The target was a CYTH domain-containing protein from Bacilli.

Target sequence: MSEHLEIEFKTLVSPQDFKRLIDHFAIQKTDFFTQTNHYFDTDDFQLKAQRMGLRIRVLADRGELTLKVPAPEGLLEINDPLSLETANHFIKRNHLPTEGAVAKKLQELGIEIASIHLIGSLKTARAEKQIPQGLLALDESWYNQQHDFELELEVTEAESGKQAFQTLMADLNIPITLAPNKIQRMMRTTAP

Starting binder: DRKIDYDEAFRIVEEKQKNPKIREESLKELEKMKERGAGYSALEKAMDENPRLWFVKWVLRKR

In silico complex, binder last:
Amino acid sequence: MSEHLEIEFKTLVSPQDFKRLIDHFAIQKTDFFTQTNHYFDTDDFQLKAQRMGLRIRVLADRGELTLKVPAPEGLLEINDPLSLETANHFIKRNHLPTEGAVAKKLQELGIEIASIHLIGSLKTARAEKQIPQGLLALDESWYNQQHDFELELEVTEAESGKQAFQTLMADLNIPITLAPNKIQRMMRTTAP
Amino acid sequence: DRKIDYDEAFRIVEEKQKNPKIREESLKELEKMKERGAGYSALEKAMDENPRLWFVKWVLRKR
Repeated sequence: MSEHLEIEFKTLVSPQDFKRLIDHFAIQKTDFFTQTNHYFDTDDFQLKAQRMGLRIRVLADRGELTLKVPAPEGLLEINDPLSLETANHFIKRNHLPTEGAVAKKLQELGIEIASIHLIGSLKTARAEKQIPQGLLALDESWYNQQHDFELELEVTEAESGKQAFQTLMADLNIPITLAPNKIQRMMRTTAP
Repeated sequence: DRKIDYDEAFRIVEEKQKNPKIREESLKELEKMKERGAGYSALEKAMDENPRLWFVKWVLRKR
């Protein structure tokens, strides 16, 4: 329940292709929901250095604390649900919970939770749709006066999922544009 | 290509990277870069390919 193997493939897309995708998958404006991701790391970027990511995600009525840890195929997602009030409390105080599955994992990794602080935030309007190939997500994101569009496909098996993703993009005539993840894109554009 | 102040980069990692394993690995990567005379353009490329160098670039950007 608190842990989930995430296997996903992603590409940045042009605004024109994003619109085509909305039309192709018959996605309605009301299918989009807003989320704000608040990312955390130590001042010396110990999580980044180990290819990990840590966030509190704020949705309309709840939050979640997520640690992503590298796995042989994909990322191990460790999740702690938060009430909206609790999520906002930790973000405002620039602290993280010291109990729960994420805290336990950070302690196992030898990372001092008290040294972890907010490094930046990113807002996303997302629509999700289950398709035969997996769970599709269309993301419009804003960070540091930047704006981009992204397609994500979450799959259950890495090799077949990779082939399905490549075939889907080719069938839709969308070039696969590999890019840093959202946290990396945000950090590249953050003023020192 | 802008030059990296390697003495400063080593000092930052040695003094401010608190995790011993990450510190050791970061110092190794800096030594490799210094041996080949790498400048800032190589550091920019390394951020996505070698996250150990992310902290170094982040701190040097403030300089």

All structures and changes in binding described here were computed, not measured.

## Trial 1: K18Y and I22F

The starting design served as the first reference. Binder K18, in a loop, hydrogen-bonded through its backbone to target D44, while I22 on helix 2 rested against target Q46, A49 and Q50. According to the prediction, K18Y with I22F made the binder far worse at holding the target. The variant could not be placed reliably. A rigid ring may have crowded the space that isoleucine filled, but neither edit was tested alone.

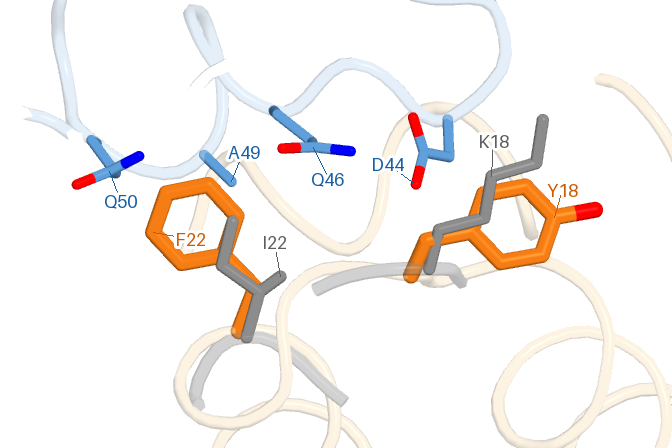
K18Y and I22F overlaid on the reference pose, with old side chains gray, new ones orange, and target D44, Q46, A49 and Q50 blue. In every panel, a dashed line is a polar contact in that particular model; the text follows the consensus of the predictions, so the two can differ.

## Trial 2: N50S

N50S shortened a binder residue in the loop between helices 3 and 4, where asparagine made no lasting contact with the target. Our model estimated that the edit greatly boosted binding, and the variant became the reference. Serine made no lasting contact either. Elsewhere, binder D48 lost its salt bridge to target R188, binder E49 its backbone hydrogen bond to target R51, and binder P51 its contact with target K48. These losses did not explain the gain, though serine may have suited the loop's shape better.

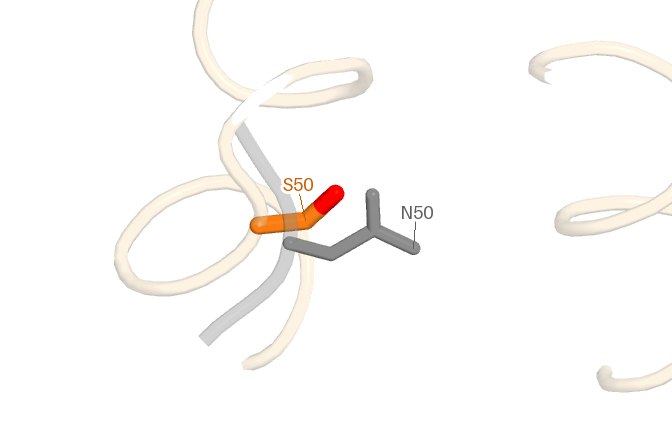
N50S, with no target residue close enough to draw.

## Trial 3: Q17K and W58Y

Binder loop residue Q17 lay against target D44 and hydrogen-bonded to its backbone. On binder helix 4, W58 covered target F45, M187 and P192. Judged against the reference, the predicted hold of the Q17K and W58Y variant was much looser. No dependable arrangement of the complex emerged. Losing either glutamine's amide or tryptophan's broad nonpolar face could have been responsible.

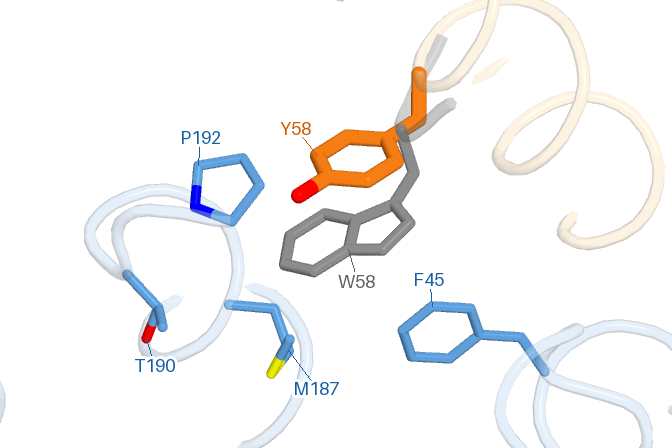
W58Y overlaid on the reference pose, with target F45, M187, T190 and P192.

## Trial 4: P51D and W58M

Binder loop residue P51 sat against target A49 and R51, and binder W58 against target F45, M187 and P192. P51D with W58M was predicted to be a large setback. The aspartate kept proline's partners and added a salt bridge to target K48. The methionine reached F45 and M187 but not P192, and a hydrogen bond from binder N19 to target Q46 disappeared. The new charge pair apparently could not make up for losing proline's rigidity, tryptophan's bulk, or both.

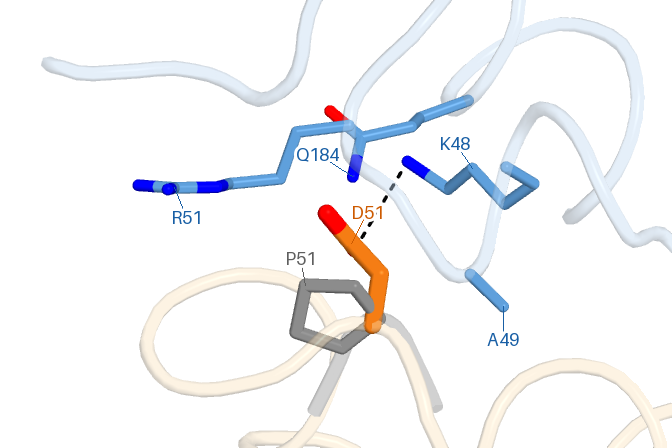
P51D with target K48, A49, R51 and Q184.

## Trial 5: K57G

K57G removed a side chain on binder helix 4 that had no consistent target partner. Predicted binding was probably indistinguishable from the reference, so the edit was not kept. Glycine also had no partner, but binder E44 gained a salt bridge and a backbone hydrogen bond to target R188, and binder D48 a hydrogen bond to target Q184. Binder N19 lost its bond to target Q46. Extra polar contacts thus did not guarantee a better prediction.

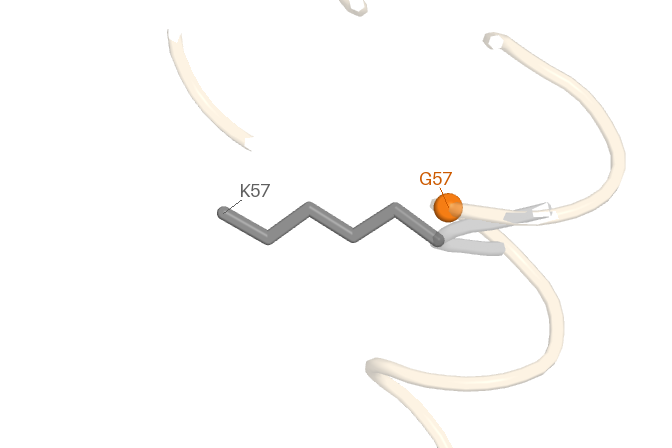
K57G, with no target residue within drawing range.

## Trial 6: P51D and R61Y

P51D again replaced the binder proline beside target A49 and R51. R61Y replaced a helix 4 arginine that touched target P192 and hydrogen-bonded to the backbone of target T190. The prediction made this pair far worse at holding the target. The aspartate touched target A49 and again formed a salt bridge with target K48, while the tyrosine lay against target A191 and P192 without the hydrogen bond. Both P51D variants had now fared badly, suggesting that the loop needed proline, although each carried a second edit.

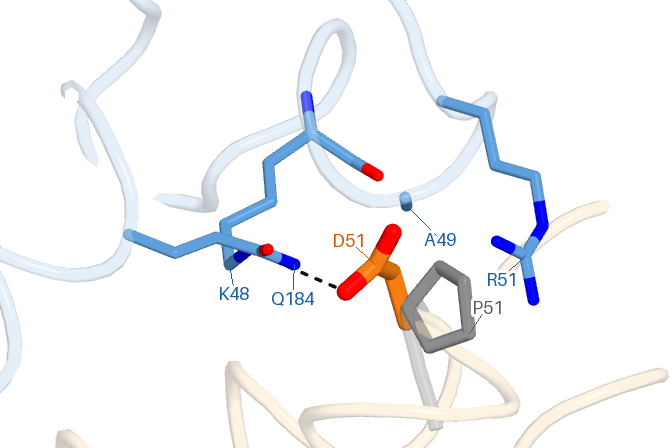
P51D beside target K48, A49, R51 and Q184.

## Trial 7: F10L and K32E

F10L on binder helix 1 and K32E on helix 2 changed residues that did not steadily engage the target. Our model estimated that together they boosted binding, and both joined N50S in the reference. Neither new residue engaged the target, so contacts offered no explanation. A smaller nonpolar side chain or a reversed charge may have helped the binder's own fold.

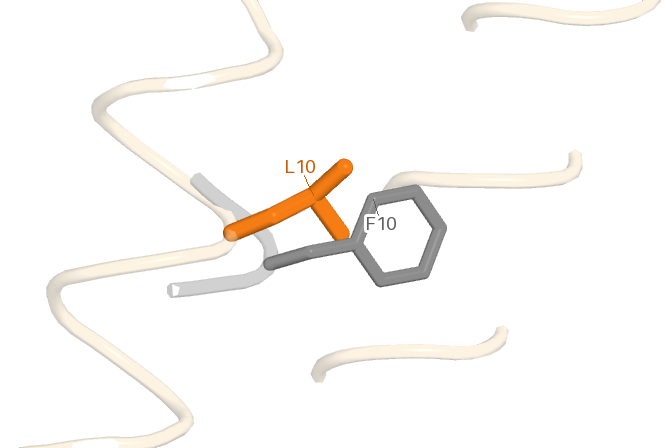
F10L, with no target residue near enough to show.

## Trial 8: I22N and F55R

Binder I22 nestled against target Q46, A49 and Q50, and F55 on helix 4 leaned on target D44. Compared with the reference, the variant carrying I22N and F55R had a far looser predicted hold. Its position on the target was uncertain. Arginine near aspartate might have looked attractive, but both edits exchanged nonpolar side chains for polar ones, which plausibly spoiled the close fit.

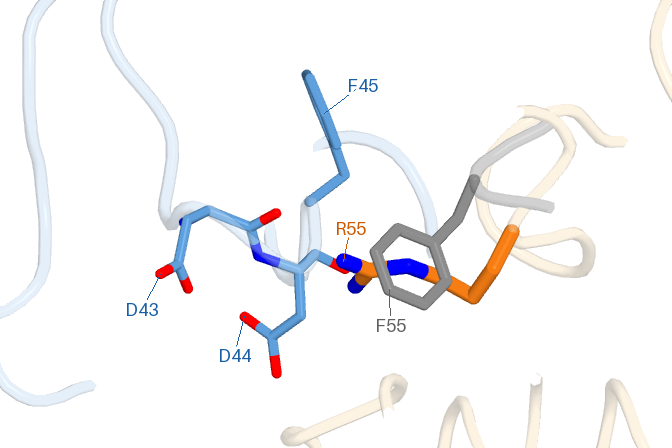
F55R overlaid on the reference pose, with target D43, D44 and F45.

## Trial 9: Q17N and P51T

Q17N shortened the binder side chain that bonded to the backbone of target D44, and P51T replaced the proline beside target A49 and R51. The pair was computed to be a major setback. No trustworthy binding geometry was found. Shorter reach in one loop and greater flexibility in the other were both possible causes.

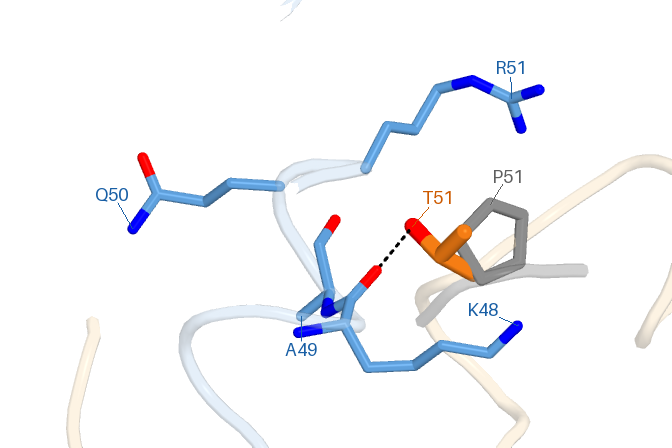
P51T with target K48, A49, Q50 and R51.

## Trial 10: E31R

E31R reversed a charge on binder helix 2, where glutamate had no regular contact with the target. Modelled binding was probably no different from the reference, which stayed in place. Arginine found no partner on the target either, consistent with a tolerant position outside the interface.

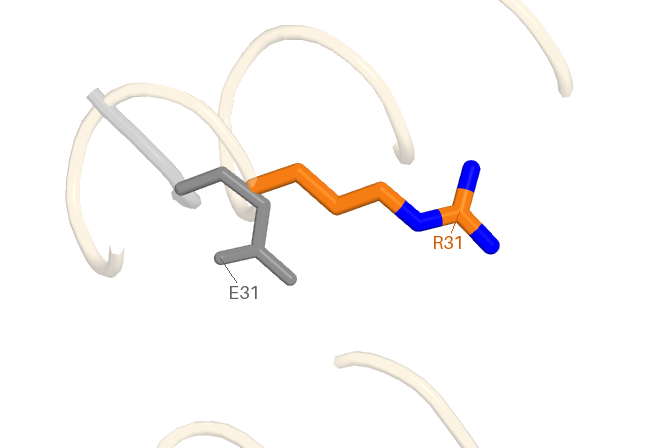
E31R, with no target residue close enough to appear.

## Trial 11: Q17N

Q17N was now made alone, at the binder glutamine that touched target D44 and hydrogen-bonded to its backbone. According to the prediction, it left the binder much worse at holding the target. Asparagine only grazed D44, and the hydrogen bond was gone. Because it carries the same amide on a chain one carbon shorter, reach was the likely problem. This edit alone could have accounted for the result of trial 9.

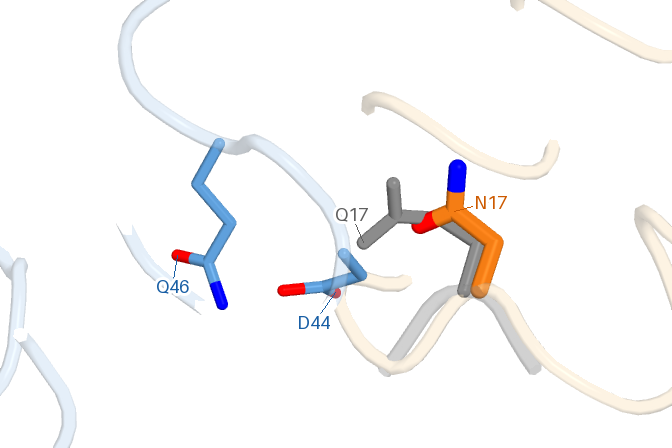
Q17N with target D44 and Q46.

## Trial 12: P51L and F55T

Binder P51 contacted target A49 and R51, and binder F55 contacted target D44. Our model estimated that P51L with F55T sharply diminished binding. The complex was too uncertain for new contacts to be read. Leucine lacks proline's backbone constraint, while threonine is smaller than phenylalanine and less suited to helices, so either could have contributed.

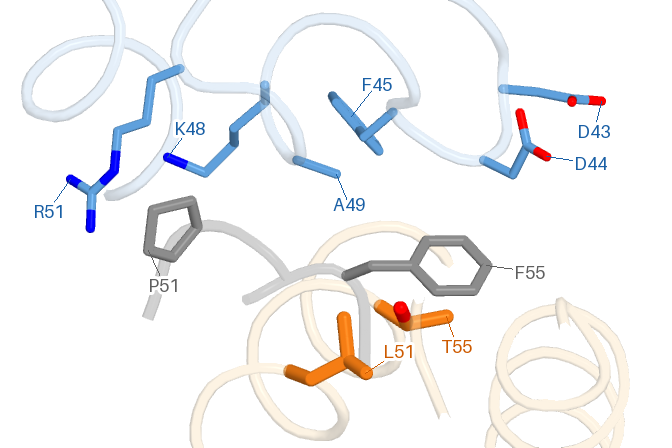
P51L and F55T overlaid on the reference pose, with target D43, D44, F45, K48, A49 and R51.

## Trial 13: E31R and K57G

E31R and K57G were combined, at binder positions on helices 2 and 4 that lacked stable target contacts. Judged against the reference, the predicted hold was firmer, and both edits were carried forward. Neither new residue held the target directly. Binder D48 regained its salt bridge to target R188, while binder R61 lost hydrogen bonds to the backbones of target M187 and T190. Each edit had been neutral in an earlier trial, so they may have acted together to adjust the helices, although K57G had been tested before F10L and K32E were present.

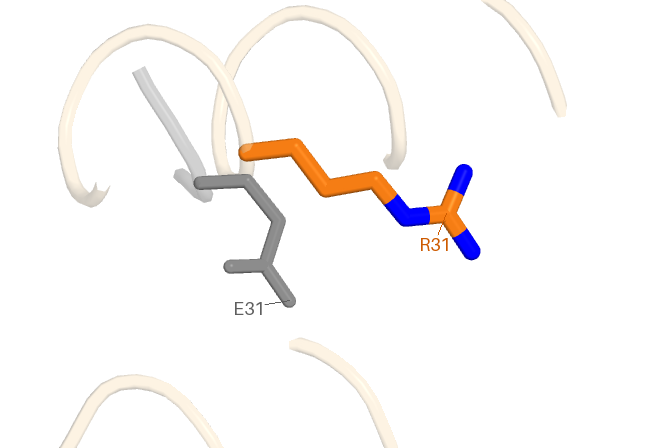
E31R, with no target residue near enough to draw.

## Trial 14: N19S and R61W

Binder loop residue N19 touched and hydrogen-bonded to target Q46, while binder R61 by now only brushed target P192. N19S with R61W was predicted to be a setback. Serine stayed against Q46 without the hydrogen bond, and tryptophan merely skimmed target A191 and P192. The missing bond may have mattered, but it had vanished in trial 5 at no net cost, so the bulky tryptophan was also a suspect.

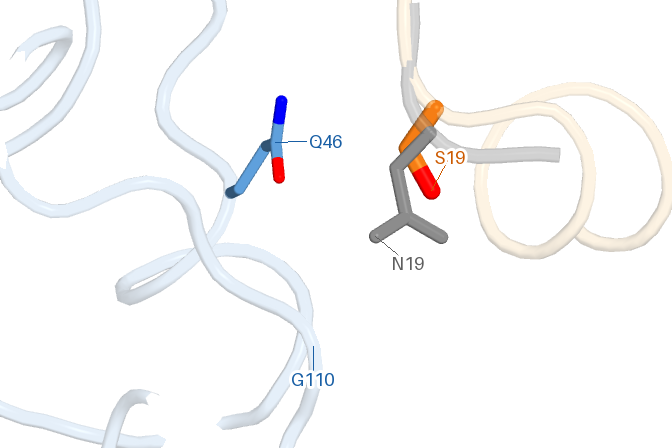
N19S with target Q46 and G110.

## Trial 15: M47F

M47F put a ring on binder helix 3, where methionine had no persistent target contact. Predicted binding was probably about the same as the reference, and the edit was not adopted. Phenylalanine made no such contact either, so one large nonpolar residue apparently served as well as the other.

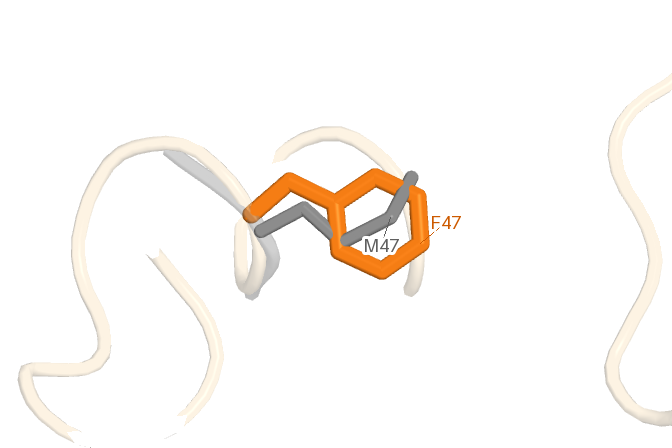
M47F, with no target residue close enough to show.

## What the predictions favored

The best design came from trial 13 and carried F10L, E31R, K32E, N50S and K57G. It was predicted to bind far better than the start, with a confidently modelled interface.

Final binder: DRKIDYDEALRIVEEKQKNPKIREESLKELREMKERGAGYSALEKAMDESPRLWFVGWVLRKR

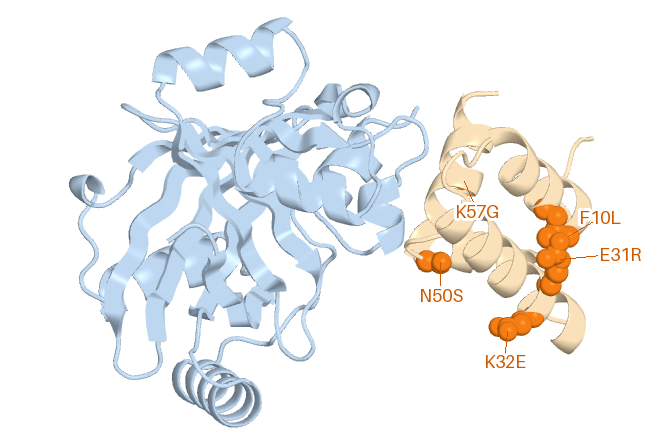
The final complex, with the target pale blue, the binder pale orange, and side chains that differ from the start as orange spheres.

Every retained edit lay at a position without steady target contact, whereas every variant that altered a contacting residue fared worse. Among the contacting positions, only 17 was tested alone, so the other preferences were less certain.

The predictions favored a binder with glutamine at 17, long enough to reach the backbone of target D44, supported by the binder's K18 backbone bond to D44 and its N19 amide at target Q46. They favored nonpolar I22 and rigid P51 on the binder around target A49, which binder R52 also touched. On helix 4 they favored large aromatics, with W54 and W58 over target F45 and M187, and F55 against target D44. Binder D48 offered an acidic partner for target R188, though that bridge was not essential.

The changes to avoid were shortening Q17, replacing P51, and trading the nonpolar contact residues for smaller or more polar ones, even where a new salt bridge looked possible. The predictions favored keeping this contact surface intact and varying the residues around it.